The target is a gas vesicle synthesis family protein from the Bacteroidota/Chlorobiota group.

Target sequence: MSKIITIRNTVVAFLKENVQTADVTVIRVEKSGDTWKTVSEVYEDDSFLKSMNLPPKKIRLFYAVTVDSDLEVISFSRLSTYDDSESENN

Starting antibody Fv, numbered sequentially along each chain: VH: QVQLRESGPGLVKPSQTLSLTCTVSGDLSYFNVKPWNWIRQRPGRGLEWIGYIIAGGVTFYNPSLRSRIAISLETAKNQLSLRLSSVSAADTAIYYCARKDGRYSPGSYWSYFDFWGQGTLVTVSS VL: DIQMTQSPSSLSASVGDRVTITCRASHNISNSLNWYQQKPGKAPKLLIYAASNLQSGVPSRFSGSGSRTDFTLTISSLQPEDFAAYYCQQSYSKPYTFGQGTRLEIK

Co-folded model of the target and the binder:
């Protein structure tokens, strides 16, 4: 299995465990020294609508996850803006 | 090696809010990437997962307690906290904080609670 | 929620005995089951993860088996320090749930 596929699968498994959703798409994978920096797109239920017991709508969120060569997640954060393909950045 | 230690008042009156702090020490290199959990052990009822927090403030709560729980993380102090509102005698328990860790395996992600605090007893009584 | 049922609730055995504790899940949890040991006044300690993988530092007399809904913890030759409570715990889906525990007493 290619290294990129292995990194994607690790990141998907990590996010599915730690973000309440089945909708995870890794949209960017970059090698940086001995680590892999990734960005994933995630669709989550709007927590306000859920707390009000209203029909759920999903909101789109982006997560940055860095994985080392041993497949350990070494950093994890929610991005405040979409930063793929010339999108606005923080 | 990571060490966890719970602290807080041992006695809480009914209808009040239970507040606990867990201080994490030792190897903090994964503090911002591992989920930090609260788990309680009620008399005669065994262990119950309360919820966890991971860096960035993402939380997951047991649905049975969700309306009464707030878990927060203070990274500058290497601490996590639990607030449980509107307590009753049914909330009397030993409260543990614990780190969740995991391993990638083909087709799955295995997780488990690898480090636990020693626990703190909280009694809810008039 | 996935309910975890352990049996027996308690048992007594002699040093050197082979001991078996079972855990049944209400739903298929694949191999996402962990076993913990808890001694009096102490926090639980991880013994086995993912049904059969021995945690580092745990004696080889402990082993786990099973998949889907039926799981077993085995102690091949009971030692005096194995007097404890044992809990299974599923990590397949939230909320994570524990069995009610098995108390092992040494005769």
């Amino acid at each position: 299995m290619s290294k990129i596929i292995t990194i994607r699968n690790t990141v998907v498994a990590f996010l599915k465990e730690n973000v309440q959703t089945a909708d995870v798409t890794v949209i960017r994978v970059e090698k940086s020294g001995d680590t892999w920096k990734t960005v994933s797109e995630v669709y989550e239920d709007d927590s306000f609508l859920k707390s009000m017991n209203l029909p759920p709508k999903k909101i789109r969120l982006f997560y940055a996850v860095t994985v080392d060569s041993d497949l350990e997640v070494i950093s994890f954060s929610r991005l405040s803006t979409y930063d793929d393909s010339e999108s606005e950045n923080n | 090696q990571v060490q966890l230690r719970e602290s807080g008042p041992g006695l809480v009156k009914p209808s009040q809010t239970l507040s606990l702090t867990c201080t994490v020490s030792g190897d903090l290199s994964y503090f911002n990437v591992k989920p930090w959990n609260w788990i309680r052990q009620r008399p005669g009822r065994g262990l119950e997962w309360i919820g966890y927090i991971i860096a960035g403030g993402v939380t997951f709560y047991n649905p049975s307690l969700r309306s009464r729980i707030a878990i927060s993380l203070e990274t500058a102090k290497n601490q996590l906290s639990l607030r449980l509102s509107s307590v009753s005698a049914a909330d009397t328990a030993i409260y543990y904080c614990a780190r969740k860790d995991g391993r990638y395996s083909p087709g799955s992600y295995w997780s488990y609670f690898d480090f636990w605090g020693q626990g703190t007893l909280v009694t809810v009584s008039s | 929620d996935i309910q975890m049922t352990q049996s027996p609730s308690s048992l007594s055995a002699s040093v050197g005995d082979r001991v078996t504790i079972t855990c049944r899940a209400s739903h298929n949890i694949s191999n996402s089951l962990n076993w913990y040991q808890q001694k009096p006044g102490k926090a639980p300690k991880l013994l086995i993860y993912a049904a059969s993988n021995l945690q580092s530092g745990v004696p080889s007399r402990f082993s786990g088996s099973g998949s889907r809904t039926d799981f077993t913890l085995t102690i091949s030759s009971l030692q005096p320090e194995d007097f404890a409570a044992y809990y299974c715990q599923q990590s397949y889906s939230k909320p994570y749930t524990f069995g009610q525990g098995t108390r092992l007493e040494i005769k």

All complexes described here are computer models, and every binding outcome is a prediction drawn from them, not a measurement.

## Heavy-chain Tyr104

The first variant changes heavy-chain tyrosine 104, in CDR-H3, to aspartate, and the predicted effect is negative. The tyrosine lies against Asn9, Thr10 and Ala13 on a target helix. With aspartate, the antibody can no longer be placed reliably on the target. A short, charged side chain probably cannot replace the ring's broad packing surface. The starting design remains the incumbent, the best design so far.

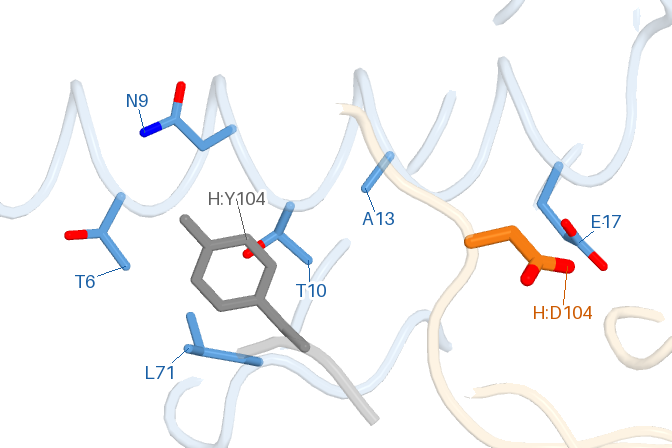
Heavy-chain tyrosine 104 (old, gray) to aspartate (new, orange), overlaid on the earlier pose, with target residues including Asn9, Thr10 and Ala13 in blue. Only one of the repeated predictions is pictured each time, with dashes for its possible hydrogen bonds; only those that persist from model to model count as bonds in the text.

## Heavy-chain Ile54

Changing heavy-chain isoleucine 54, in CDR-H2, to arginine gives a far poorer predicted binder. The isoleucine rests on the target's Asn18 and Phe76, whereas the variant has no dependable binding arrangement to inspect. A likely reason is that this site suits a compact hydrocarbon and cannot accommodate a long, charged group. Isoleucine stays.

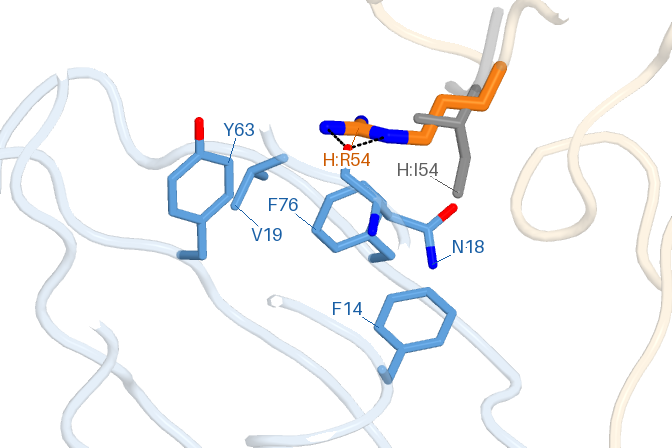
Heavy-chain isoleucine 54 to arginine, near the target's Phe14, Asn18 and Phe76.

## Heavy-chain Tyr52

With heavy-chain tyrosine 52 changed to histidine, the predicted effect is positive. In this CDR-H2 position, tyrosine hydrogen-bonds to the backbone of the target's Glu17. Histidine bonds to the backbone of Asn18 instead and packs against that residue.

The smaller ring seems to let the loops settle differently. Heavy-chain Val58 reaches the target's Val19, heavy-chain Arg103 bonds to the backbone of its Asp70, and heavy-chain Tyr104 trades its Asn9 and Thr10 for Phe14. Although heavy-chain Lys34 loses a salt bridge to the target's Glu72, this variant becomes the incumbent.

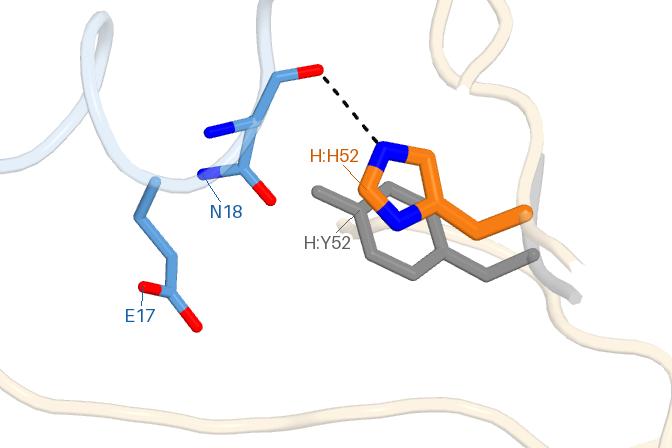
Heavy-chain tyrosine 52 to histidine, beside the target's Glu17 and Asn18.

## Heavy-chain Phe60

Changing heavy-chain phenylalanine 60, also in CDR-H2, to tyrosine leaves predicted binding about the same. Both rings lie against Gln20 in a target loop, and the added hydroxyl finds no hydrogen-bond partner on the target. The ring appears to be what matters, and the incumbent keeps phenylalanine.

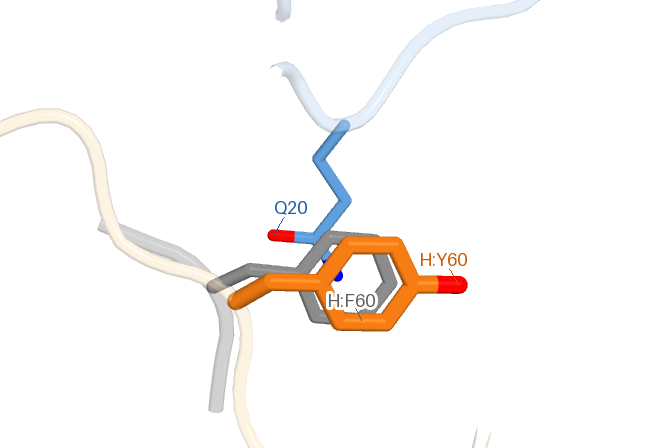
Heavy-chain phenylalanine 60 to tyrosine, with the target's Gln20.

## Heavy-chain Tyr109 and light-chain Ser91

This variant combines heavy-chain tyrosine 109 to aspartate, in CDR-H3, with light-chain serine 91 to alanine, in CDR-L3. It is a much poorer predicted binder. Tyr109 covers the target's Ala13, which aspartate only grazes, while light-chain position 91 has no lasting target contact in either form. Elsewhere, heavy-chain Tyr104 gains hydrogen bonds, but Arg103 and Ser105 in the same loop let go of the target's Asp70 and Leu71.

Lost packing and a negative charge near the target's Glu17 are plausible causes, though the light-chain edit may contribute. Neither edit is kept.

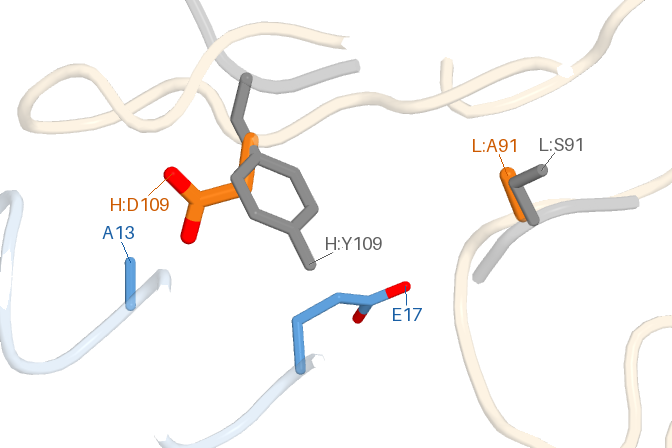
Heavy-chain tyrosine 109 to aspartate and light-chain serine 91 to alanine, with the target's Ala13 and Glu17.

## Heavy-chain Tyr30 and Ser111

Two heavy-chain edits, tyrosine 30 to arginine in CDR-H1 and serine 111 to valine in CDR-H3, together make a better predicted binder. Arginine preserves the tyrosine's packing on the target's Ile74, presumably through its long aliphatic stem. Valine sits against the target's Glu17, which serine scarcely reaches in the incumbent.

Heavy-chain Lys100 and Tyr104 also gain hydrogen bonds to the target's Asn18, while heavy-chain Val33 and Ile54 lose some packing. A closer fit around the helix may explain the gain, but neither edit can be credited alone. Both pass into the new incumbent.

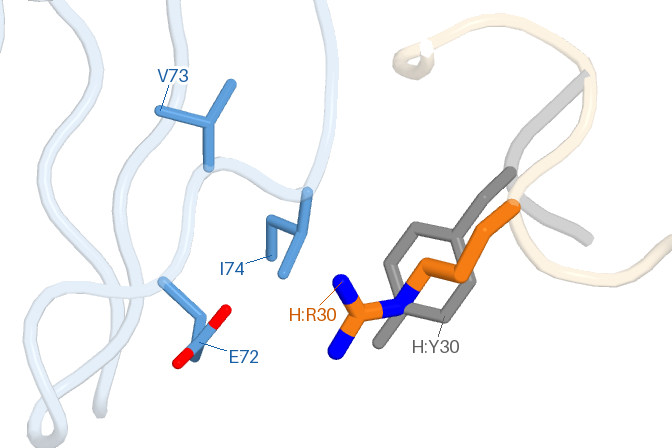
Heavy-chain tyrosine 30 to arginine, near the target's Glu72, Val73 and Ile74.

## Heavy-chain Gly102 and light-chain Lys94

Heavy-chain glycine 102 to serine, in CDR-H3, and light-chain lysine 94 to histidine, in CDR-L3, have a roughly neutral predicted effect together. Position 102 makes no persistent target contact either way. Histidine retains the lysine's hydrogen bond to the backbone of the target's Glu17, with packing in place of the salt bridge. Heavy-chain Arg103 loses its polar contacts, perhaps offset by new packing elsewhere. The incumbent stands.

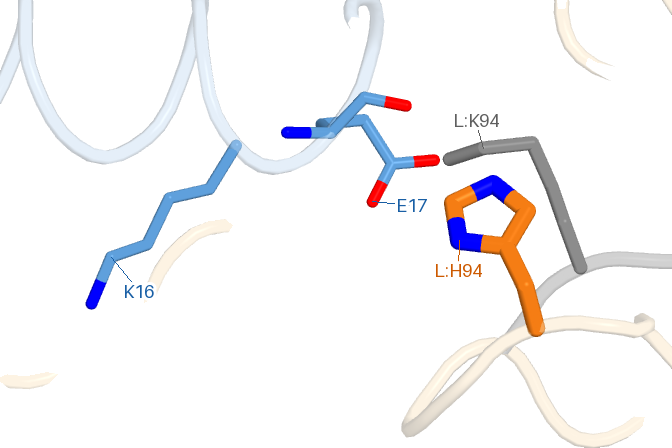
Light-chain lysine 94 to histidine, beside the target's Lys16 and Glu17.

## Heavy-chain Tyr109

The predicted effect of changing heavy-chain tyrosine 109 to arginine is negative. In the current incumbent, the tyrosine both packs on the target's Ala13 and hydrogen-bonds to its Glu17. Arginine keeps the packing but loses the bond, and forms no salt bridge despite its complementary charge. A rigid ring probably positions a hydrogen-bond donor better here than a flexible chain does. Tyrosine is retained.

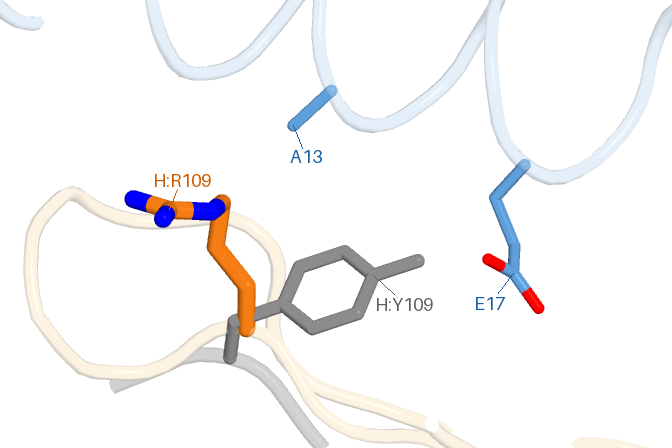
Heavy-chain tyrosine 109 to arginine, with the target's Ala13 and Glu17.

## Heavy-chain Asn32 and Phe60

Predicted binding is essentially unchanged when heavy-chain asparagine 32, in CDR-H1, goes to tyrosine and heavy-chain phenylalanine 60 goes to tryptophan. Position 32 merely brushes the target's Phe76 before and after. Tryptophan covers the target's Val19 and Gln20, as phenylalanine now does. The extra bulk seems tolerated but reaches no new partner, and neither edit is carried forward.

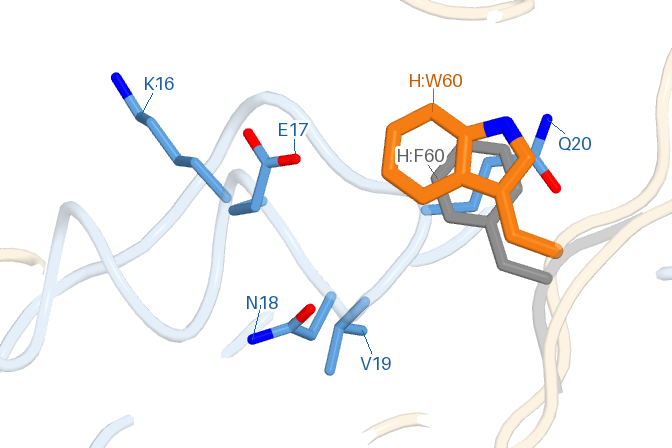
Heavy-chain phenylalanine 60 to tryptophan, alongside target residues Lys16 through Gln20.

## Heavy-chain Val58

Heavy-chain valine 58 to isoleucine, in CDR-H2, makes little predicted difference. Valine already packs on the target's Val19, Phe76 and Arg78. Isoleucine keeps these and extends to its Tyr63, and heavy-chain Ile54 regains contact with the target's Asn18. Touching more residues need not improve a design, and valine remains.

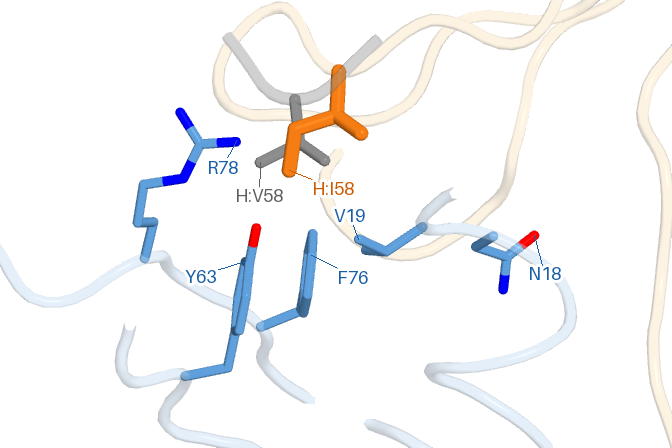
Heavy-chain valine 58 to isoleucine, among the target's Val19, Tyr63, Phe76 and Arg78.

## Heavy-chain Phe60

A variant with heavy-chain phenylalanine 60 changed to histidine is a poorer predicted binder. Histidine still meets the target's Val19 and Gln20, but heavy-chain His52 loses its hold on the target's Asn18, and heavy-chain Val58 slips off its Phe76. Despite some new packing elsewhere, the smaller, more polar ring may support CDR-H2 less well than phenylalanine, tyrosine or tryptophan. The edit is dropped.

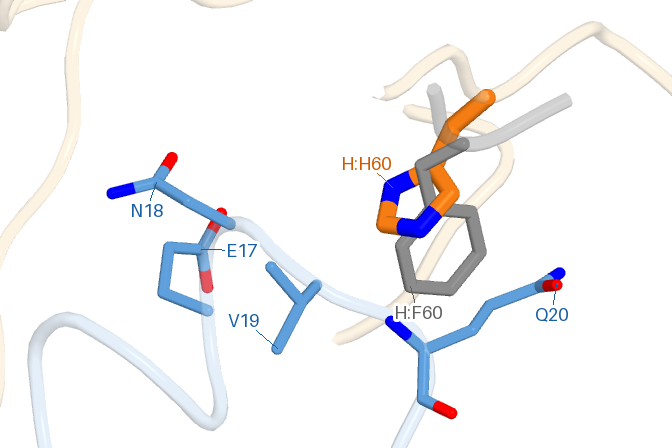
Heavy-chain phenylalanine 60 to histidine, near the target's Asn18, Val19 and Gln20.

## Heavy-chain Phe60 and Tyr104

Changing heavy-chain phenylalanine 60 to threonine and heavy-chain tyrosine 104 to leucine has a strongly negative predicted effect. Threonine reaches the target's Gln20 but not its Val19. Leucine keeps the tyrosine's packing on the target's Ala13, Phe14 and Glu17, but its side chain cannot hydrogen-bond to Asn18. Heavy-chain Lys100 and Arg103 lose hydrogen bonds too. Removing either aromatic ring could be costly, and their shares cannot be separated. The incumbent keeps both rings.

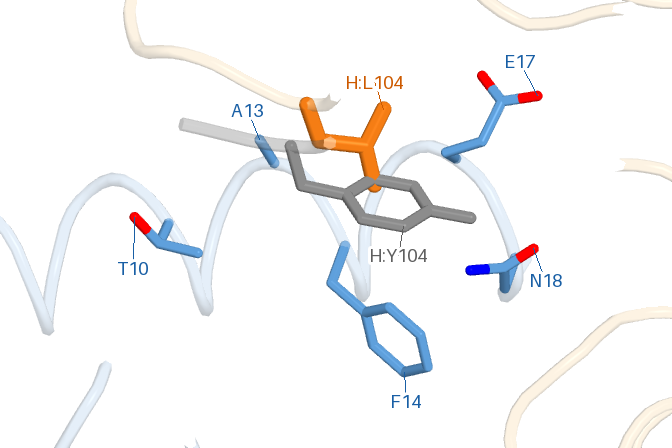
Heavy-chain tyrosine 104 to leucine, with the target's Ala13, Phe14, Glu17 and Asn18.

## Heavy-chain Phe60

For heavy-chain phenylalanine 60 to glycine, the predicted effect is negative. Without a side chain, the position leaves the target's Val19 and hardly meets its Gln20. Taken with the other variants here, this suggests that a large aromatic surface does useful work against the target loop. Phenylalanine stays.

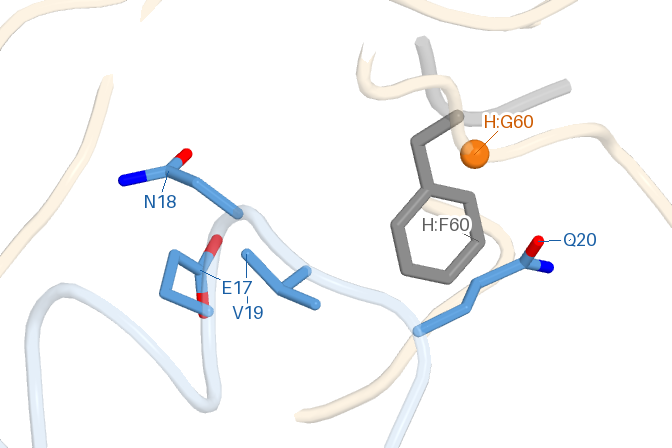
Heavy-chain phenylalanine 60 to glycine, beside the target's Val19 and Gln20.

## Heavy-chain Ser105 and Pro106

In CDR-H3, heavy-chain serine 105 to aspartate and proline 106 to glycine yield a poorer predicted binder. Serine's contact with the target's Leu71 disappears, and proline's packing on its Thr6 and Asn9 gives way to a glancing contact with Met1. Heavy-chain Lys100 loses its bond to the target's Asn18, and heavy-chain Arg103 its links to Asp70 and Glu72. Glycine may loosen the loop, and aspartate may be repelled by those acidic residues. Both edits are set aside.

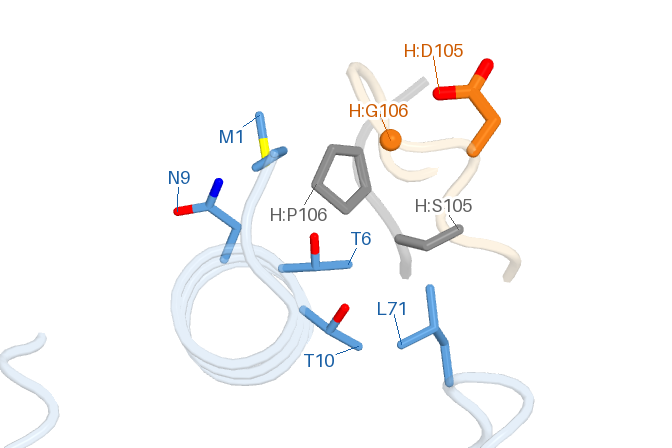
Heavy-chain serine 105 to aspartate and proline 106 to glycine, with the target's Met1, Thr6, Asn9 and Leu71.

## Heavy-chain Gly102

When heavy-chain glycine 102 becomes threonine, the result is a poorer predicted binder. Glycine makes no sustained target contact, and threonine only skims the target's Glu17. Heavy-chain Lys100 loses its bond to the target's Asn18, and heavy-chain Arg103 releases Asp70 and Glu72. The roughly neutral variant containing Ser102 also loses those Arg103 contacts, so they are unlikely to be the whole explanation. Threonine's branched side chain may strain the loop in a way serine does not. Glycine is kept.

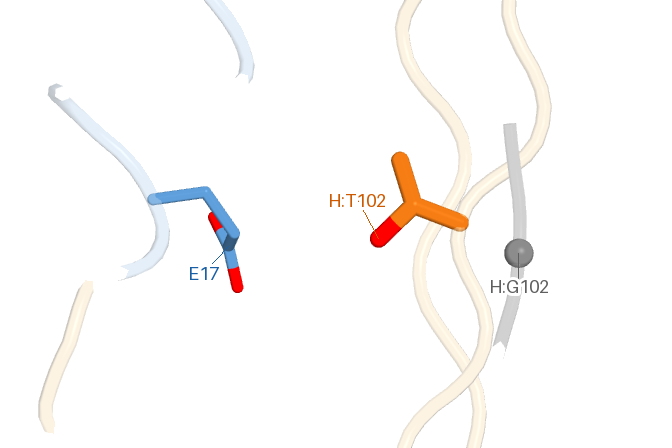
Heavy-chain glycine 102 to threonine, near the target's Glu17.

## Heavy-chain Gly57

Changing heavy-chain glycine 57, in CDR-H2, to glutamate has a positive predicted effect. Glycine has no regular partner on the target, whereas glutamate lies along Arg78 on a target strand and forms a salt bridge with it. Heavy-chain Val33 also gains packing on the target's Val73 and Phe76, and heavy-chain Ile54 on its Asn18. Similar packing appears in poorer variants, so the new charge pair is the likelier source of the gain. This variant becomes the incumbent.

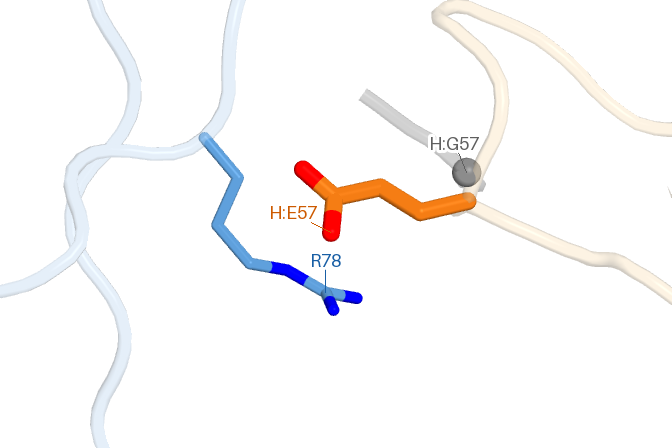
Heavy-chain glycine 57 to glutamate, with the target's Arg78.

## The resulting design

The best design overall carries four heavy-chain edits: tyrosine 30 to arginine, tyrosine 52 to histidine, glycine 57 to glutamate and serine 111 to valine. It is a far better predicted binder than the starting antibody, and its interface is modeled with confidence.

Final sequence: VH: QVQLRESGPGLVKPSQTLSLTCTVSGDLSRFNVKPWNWIRQRPGRGLEWIGHIIAGEVTFYNPSLRSRIAISLETAKNQLSLRLSSVSAADTAIYYCARKDGRYSPGSYWVYFDFWGQGTLVTVSS VL: DIQMTQSPSSLSASVGDRVTITCRASHNISNSLNWYQQKPGKAPKLLIYAASNLQSGVPSRFSGSGSRTDFTLTISSLQPEDFAAYYCQQSYSKPYTFGQGTRLEIK

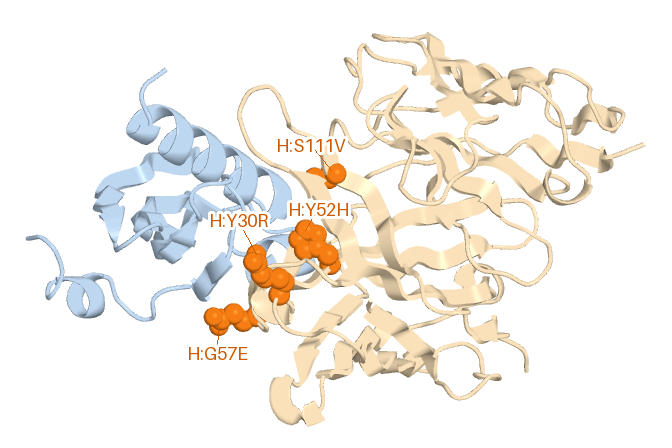
The whole final complex, with the target in pale blue, the antibody in pale orange and side chains that differ from the start as orange spheres.

On the target's helix, the predictions favor surrounding Glu17 and Asn18 with well-placed hydrogen-bonding groups. Heavy-chain Lys100 and light-chain Lys94 pair with the charge of Glu17, heavy-chain Tyr109 and light-chain Tyr96 hydrogen-bond to it, and heavy-chain Val111 packs against it. Heavy-chain His52, Lys100 and Tyr104 engage Asn18. Tyrosine suits heavy-chain positions 104 and 109, apparently because it combines a hydrogen bond with packing over the target's Ala13.

Along the target's strands and loops, the predictions favor compact hydrophobic residues at heavy-chain positions 54 and 58, around Phe76 and Val19, and a large aromatic ring at 60, over Val19 and Gln20. Heavy-chain Arg30 and Val33 cover the target's Ile74. Charge fits where it meets a partner, as heavy-chain Glu57 does with the target's Arg78 and heavy-chain Arg103 with its Glu72.

The predictions argue against charged replacements for the heavy-chain packing residues at 54, 104 and 109, smaller side chains at 60, threonine at 102, and replacing Ser105 and Pro106 together with aspartate and glycine.